The target is peptidase S1 from Halomonas.

Target sequence: MVAIQGKQGRHAWMGALVGAGLMLVGVSGAQANDLNWQATPTYGSVSLSSGFMPDPHQVSLSAGGSTQVTSSLGSGCAGYVHGGAPDVDLYYDAGSLPLHIYVESQTDTTLVINAPDGRWYCNDDAIGLDPMVSFPKAQSGMYNIWVGVWGSSDLRSATLNFTEITPR

Starting nanobody, numbered sequentially along the chain: EVQLQASGGGLVQPGGSLRLSCAASGITTPLKFPSWYRQAPGKQREVVATIILNGRTIYQDSVEGRFTISRDMAKNTVYLQMNSLKPEDTAVYFCNALDSDSSSEGYWGQGTQVTVSS

In silico complex, binder last:
Amino acid sequence: MVAIQGKQGRHAWMGALVGAGLMLVGVSGAQANDLNWQATPTYGSVSLSSGFMPDPHQVSLSAGGSTQVTSSLGSGCAGYVHGGAPDVDLYYDAGSLPLHIYVESQTDTTLVINAPDGRWYCNDDAIGLDPMVSFPKAQSGMYNIWVGVWGSSDLRSATLNFTEITPR
Amino acid sequence: EVQLQASGGGLVQPGGSLRLSCAASGITTPLKFPSWYRQAPGKQREVVATIILNGRTIYQDSVEGRFTISRDMAKNTVYLQMNSLKPEDTAVYFCNALDSDSSSEGYWGQGTQVTVSS
């Protein structure tokens, strides 16, 4: 095992939470969905710079999970995801090209993205039942990505795609 | 075990300055995308500054000209110099970076509180 990871914002966060936790509190707001953007992504991190090859860059994964995402998180947000961690984190060095992120699956999937600015971007149903989110003026930084399943908490095979070429 | 340790937060008056440090330990390869993020209570987290792959620095519009991200490769430390601080800069600040080895693992430091108030 084993999975030792030196990853851990968690340990550091325990200490900080004690100090910063005193400042908490509780502002109600956009906390309806419990998506942990700081956890280690289940399918790893991807580092891409504008002009990347191959394009699309693809990640195979199982979409879905037990956390229901609703429109309280953001416009178009839906589906069941694994809320305990992102599926993929993208670290992107943007240029002048748009960035498109889309999912291909035999099943109705959904796409939920937290961009570097902290805003949530969700699918608008651009390619049939395959969700897509487009960033015409993409920011450089970290994007946290969840791929969900619409209508059930079942897990389904999917391919996550990153492209700077408008999909057809 | 890889750890990022952020420090340097505190209480400061408007117009003041602070310097945040993020020291990395347990890592033998250079960090990629060393970044500072912040989150104020009830708000979404947001990127503040990033050093991207070619060494260029990128800043959020609201801090450009006031904040400077830098790194010391020998000490494996990333800094955020914050000048001309404003009340809206009040937040918990977090450092983040990606390991440059083939595992491509991302790491977060513990948060450090910055409070700007008179």

All structures and outcomes here are computed, with no measurement of binding behind them.

## Trial 1: position 33

The mutation is F to P at position 33, in CDR1, where the ring lies against target strand residues Y91, Y92 and D93. Predicted affinity falls sharply, and no reliable binding pose emerges. Proline probably cannot cover the same surface, and it also constrains the backbone.

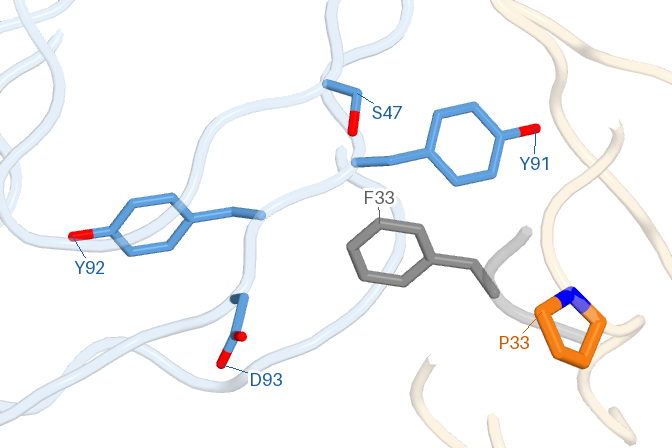
F to P at position 33 near target Y91, Y92 and D93, with the old side chain gray, the new one orange and target residues blue. These views use one predicted model apiece and draw its polar contacts as dashes; the discussion ignores those that don't recur across predictions.

## Trial 2: position 96

N to R at position 96 replaces a CDR3 residue that grazes target Y91 and M142. The variant scores far below the parent, the best design so far, and its placement is uncertain. A long, charged side chain may not fit beside these largely nonpolar residues.

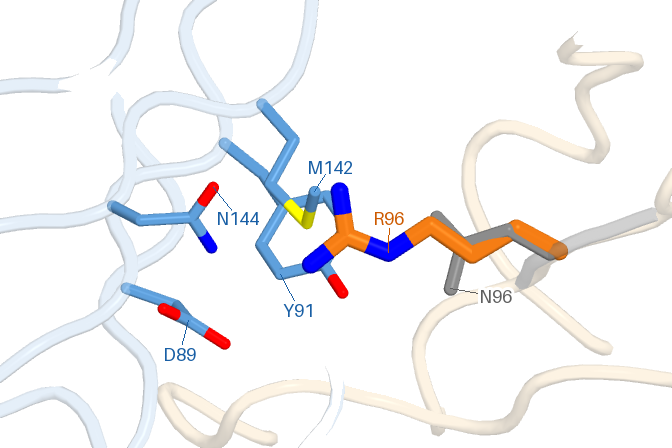
N to R at position 96, with target D89, Y91, M142 and N144.

## Trial 3: position 58

I to S at position 58 changes a CDR2 residue with no consistent target contact. Predicted binding is stronger, and the variant becomes the parent. The serine only brushes target S140, but the binder shifts: its E46 now packs against target D117, while its W108 leaves target Q38. The benefit may come from this repositioning.

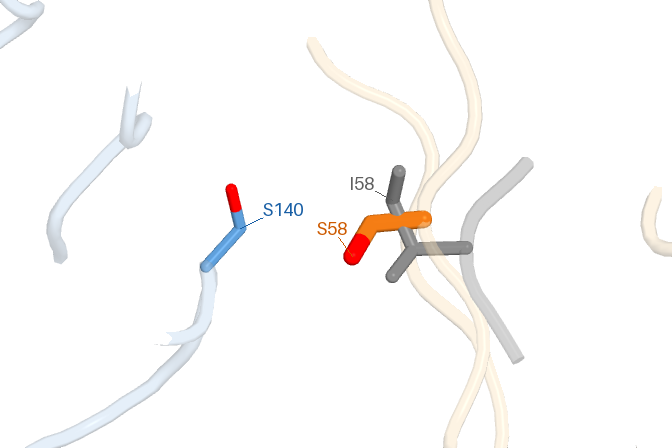
I to S at position 58, with target S140.

## Trial 4: position 96

The mutation is N to L at position 96, where the asparagine lightly touches target Y91. It is computed to be unfavorable. Leucine packs against target Y91 and M142, and binder F94 and W108 gain contacts. However, binder F33 loses target Y92, and binder R45 loses its hydrogen bond to the target P116 backbone. Extra local packing seems to cost fit elsewhere.

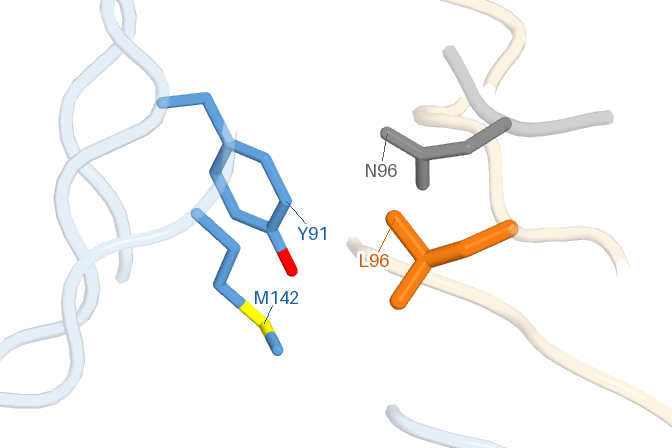
N to L at position 96, with target Y91 and M142.

## Trial 5: position 98

L to A at position 98 shortens a CDR3 side chain resting on target Y91. The change is predicted to destabilize the complex greatly, leaving no dependable pose. A methyl group is probably too small to cover the tyrosine ring.

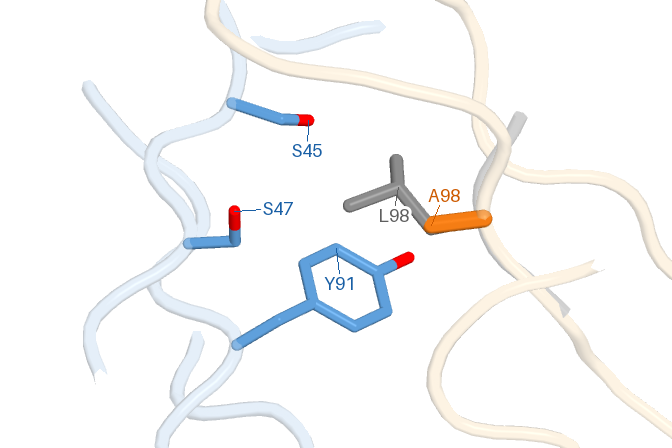
L to A at position 98, with target S45, S47 and Y91.

## Trial 6: position 106

G to N at position 106 adds a side chain where CDR3 only skims target S45 and Y91. Predicted affinity rises sharply, and the mutation is carried forward. The asparagine hydrogen-bonds to target D89. In the adjusted pose, binder F33 reaches target G141, and binder R45 forms a backbone-to-backbone hydrogen bond with target G118. Giving the D89 carboxylate a donor likely helps anchor the loop.

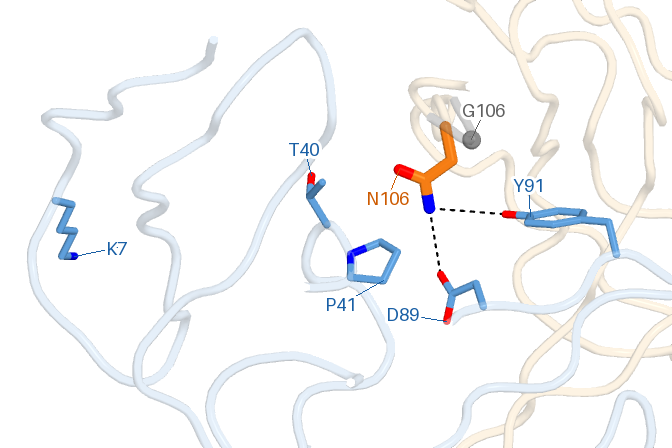
G to N at position 106, with target P41, D89 and Y91.

## Trial 7: positions 33, 106 and 107

This trial combines F to W at position 33, N to P at position 106 and Y to Q at position 107. In the parent, F33 covers target Y91 through D93 and G141, N106 bonds to target D89, and Y107 has no lasting contact. Predicted binding is much weaker.

Tryptophan keeps the packing, reaches target S140 and hydrogen-bonds to target S47, but neither P106 nor Q107 holds a contact. The D89 bond is gone, as are bonds from binder Y37 and R45 to the target backbone. These losses could explain the result, though no single mutation can be blamed.

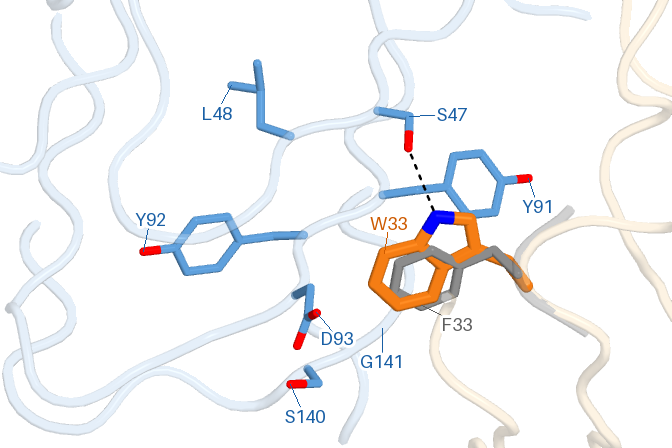
F to W at position 33, with target S47, Y91, Y92, D93, S140 and G141.

## Trial 8: position 104

S to L at position 104 alters a CDR3 residue at the fringe of target S45. The variant scores far below the parent. Leucine makes no more contact than serine, and the binder moves, losing the contacts with target G141 and G118 gained in trial 6. The harm appears indirect and may depend on the surrounding loop.

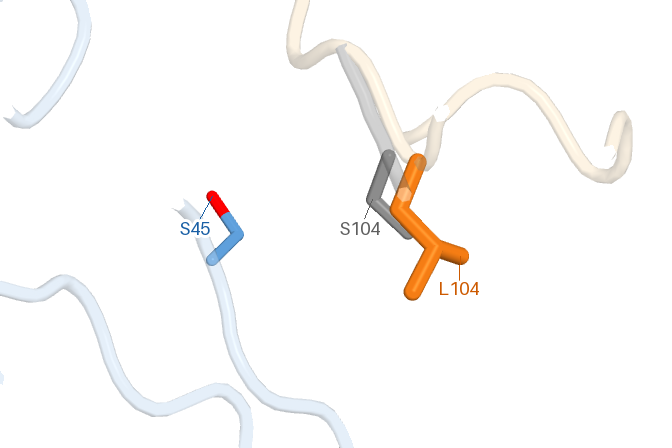
S to L at position 104, with target S45.

## Trial 9: position 56

R to S at position 56 replaces a CDR2 residue that forms a salt bridge with target D93. Predicted affinity falls steeply. The serine makes no steady contact and binder F33 slips off target G141, although binder S103 gains a backbone bond to target S45. Leaving D93 without a partner at this position is the likely cost.

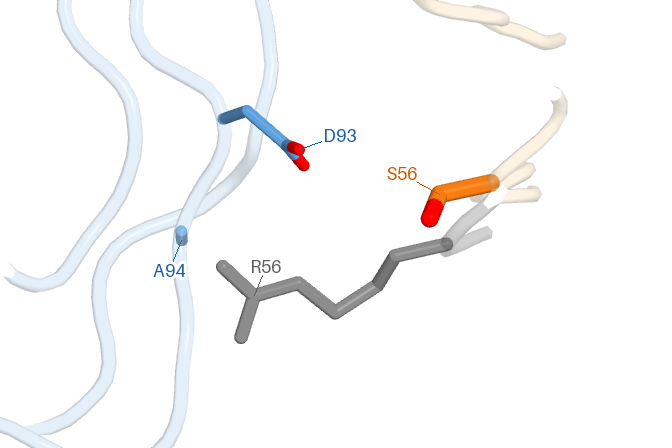
R to S at position 56, with target D93 and A94.

## Trial 10: position 98

The mutation is L to F at position 98, where leucine now packs against target S45 and Y91. It is computed to be highly unfavorable, and the binder cannot be placed with confidence. Together with the alanine result, this suggests that the site needs a particular size and shape.

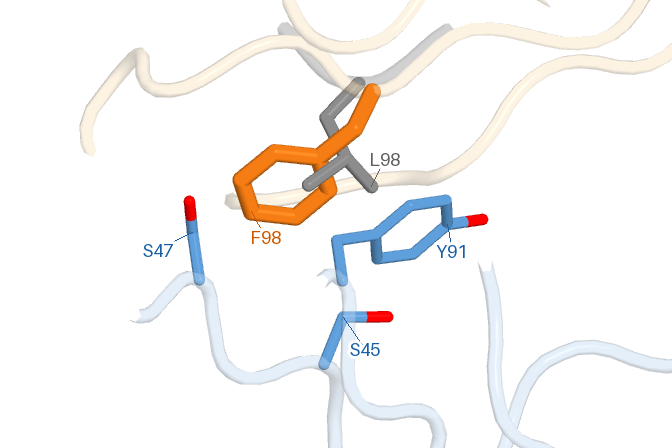
L to F at position 98, with target S45, S47 and Y91.

## Trial 11: positions 52, 104 and 106

The mutations are I to T at position 52, S to L at position 104 and N to K at position 106. The parent's I52, in CDR2, rests on target D93, its S104 grazes target S45, and its N106 bonds to target D89. Together they are predicted to stabilize the complex, and all three pass into the new parent.

T52 keeps the D93 contact, and L104 remains peripheral. K106 forms a salt bridge with target D89 and hydrogen-bonds to the backbone of target loop residues W37 and A39, while binder W108 gains a bond to the target Q38 backbone. Lysine's reach and charge plausibly suit this site, but its contribution is not isolated. The leucine that was unfavorable alone is tolerated in this combination.

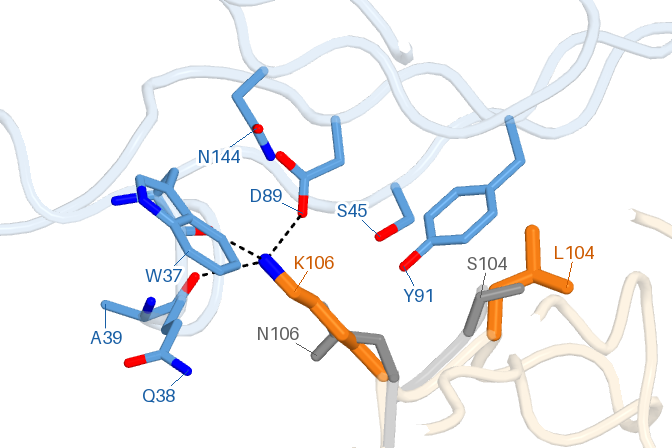
N to K at position 106 and S to L at position 104, with target W37, Q38, A39, S45 and D89.

## Trial 12: position 31

L to F at position 31 enlarges a CDR1 residue that has no regular contact with the target. Predicted binding is weaker. The ring finds no partner either, and a shift costs binder N96 its packing on target Y91. Any effect is probably transmitted through the loop's shape.

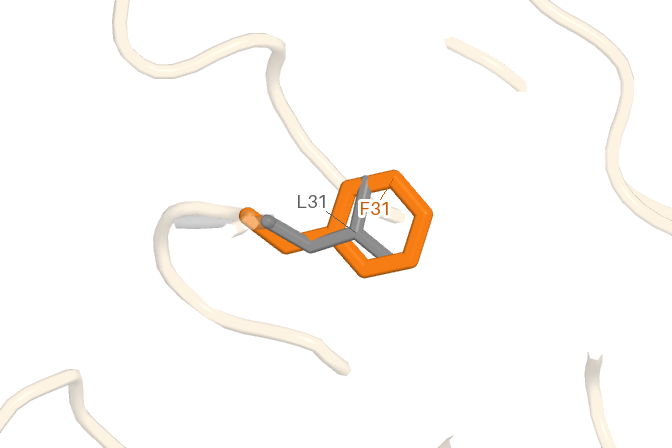
L to F at position 31, with no target residue near enough to be drawn.

## Trial 13: position 52

T to Q at position 52 lengthens a side chain lying against target D93. Predicted affinity falls markedly. The pose shifts, but glutamine still touches D93, so the contacts do not explain the loss. A compact, beta-branched residue such as threonine or isoleucine may fit better.

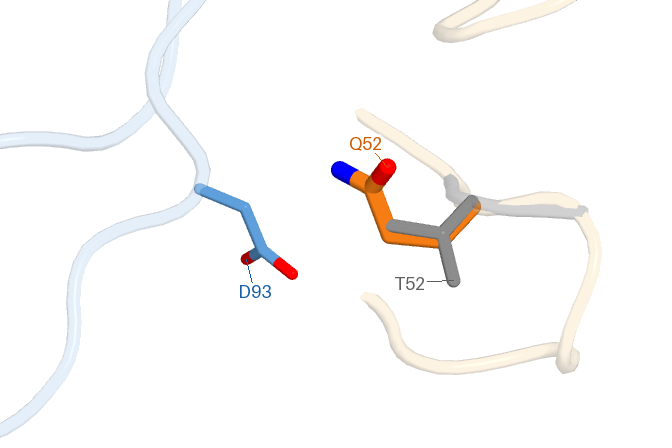
T to Q at position 52, with target D93.

## Trial 14: positions 32, 56 and 105

This trial joins K to S at position 32, R to S at position 56 and E to T at position 105. The parent's K32 packs on target S47, its R56 forms the D93 salt bridge and bonds to the target A94 backbone, and its E105 has no stable contact. The variant scores about level with the parent, which is retained.

S32 and T105 hold no contacts, but S56 now hydrogen-bonds to target D93. That bond, absent in trial 9, may stand in for the salt bridge, although the accompanying mutations prevent a firm conclusion.

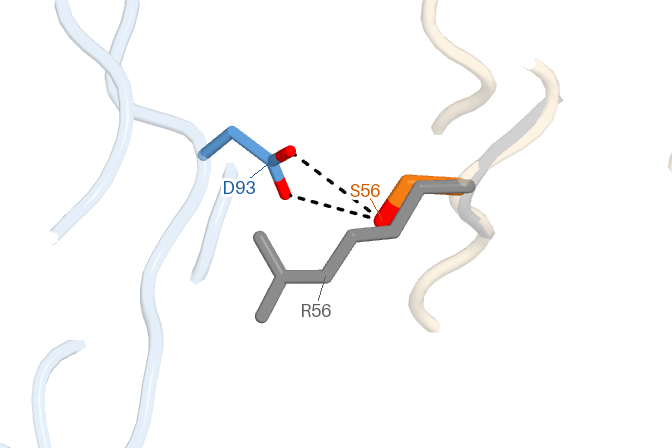
R to S at position 56, with target D93.

## Trial 15: positions 33, 58 and 104

The mutations are F to Y at position 33, S to K at position 58 and L to E at position 104. The parent's F33 covers target Y91 through D93 and G141, while S58 brushes target S140 and L104 brushes target S45 and S47. The combination is computed to be very unfavorable and gives no trustworthy pose. The added hydroxyl or either new charge could be responsible.

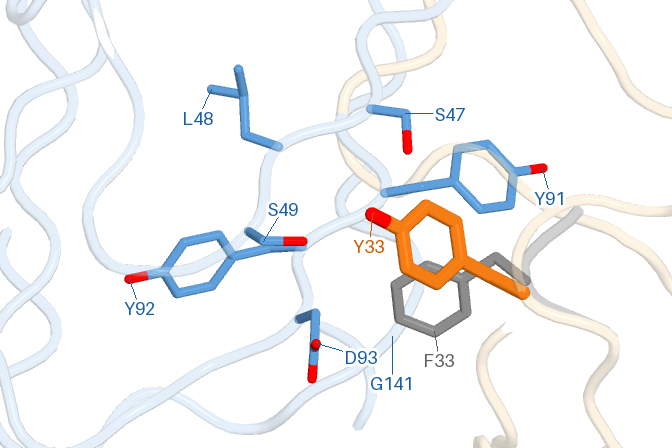
F to Y at position 33, with target S47, Y91, Y92, D93 and G141.

## Trial 16: position 98

L to V at position 98 trims one carbon from the side chain on target Y91. Predicted binding is far weaker. Valine still reaches Y91, but binder N96 loses its hydrogen bond and packing there, and binder R45 loses its bond to the target A115 backbone. The shorter residue may force the binder to settle differently.

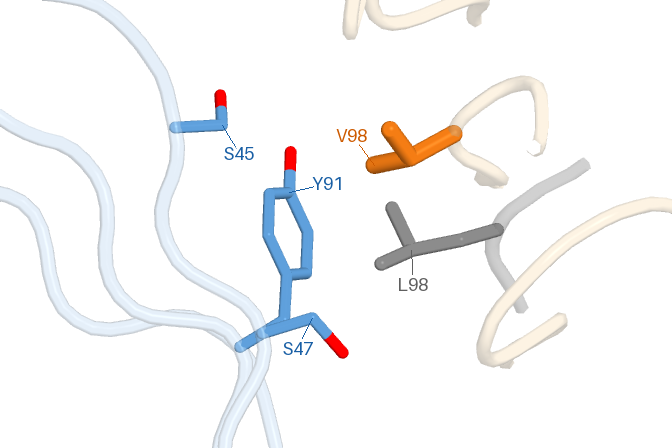
L to V at position 98, with target S45, S47 and Y91.

## Trial 17: positions 31, 56 and 99

This trial combines L to F at position 31, R to S at position 56 and D to G at position 99. Of the original residues, only R56 steadily engages the target, at D93 and A94. The variant scores far below the parent. None of the new residues holds a contact, although binder T52 gains a hydrogen bond to D93. Losing contact at position 56 may matter again, but F31 is unfavorable alone, and glycine may loosen CDR3.

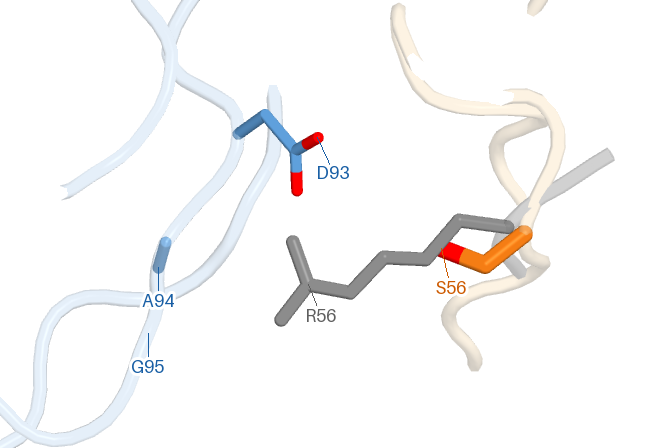
R to S at position 56, with target D93, A94 and G95.

## Trial 18: position 98

L to M at position 98 swaps the branched side chain on target Y91 for a flexible one. It is predicted to destabilize the complex substantially. Methionine still packs on Y91, and binder K106 now touches target Q38, but binder W108 loses its bond to the Q38 backbone. With smaller, larger and unbranched replacements all unfavorable, leucine's shape seems to set the fit.

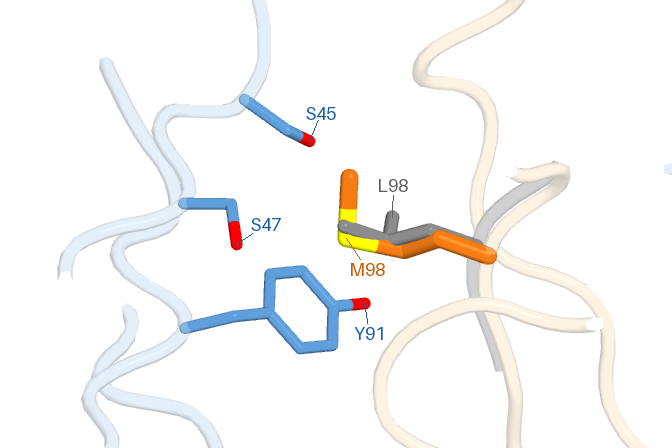
L to M at position 98, with target S45, S47 and Y91.

## What the target favors

The best design comes from trial 11 and scores far above the start, with a confidently predicted interface. It carries I to T at position 52, I to S at position 58, S to L at position 104 and G to K at position 106.

Final sequence: EVQLQASGGGLVQPGGSLRLSCAASGITTPLKFPSWYRQAPGKQREVVATITLNGRTSYQDSVEGRFTISRDMAKNTVYLQMNSLKPEDTAVYFCNALDSDSSLEKYWGQGTQVTVSS

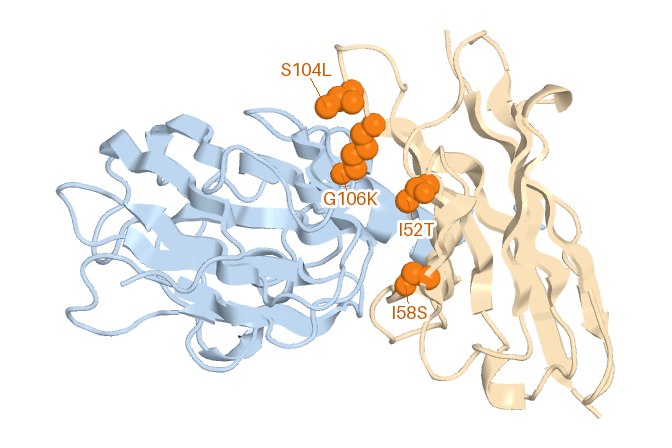
The final complex, with the target pale blue, the binder pale orange and the mutated side chains as orange spheres.

The predictions favor close packing around target Y91, with F at binder position 33, a small polar N at 96 and L at 98. They also favor partners for the two flanking target aspartates. D89 suits a hydrogen-bond donor at binder position 106, with lysine also reaching the nearby target loop. D93 suits R at 56, with a compact residue at 52. Serine is preferred to isoleucine at 58.

The binder's framework supplies the rest of the modelled interface, although no trial mutates it. Its Y37 bonds to the target M142 backbone, its residues 44 to 47 grip the target stretch from N114 to R119, and its F94 and W108 pack on target W37.

The predictions argue against proline at binder position 33, longer side chains at 96, glutamine at 52, any of the tested replacements at 98, and changes that leave position 56 out of touch with target D93. Added bulk at peripheral positions such as 31 and 104 also calls for caution, since it can shift the binder without securing a contact.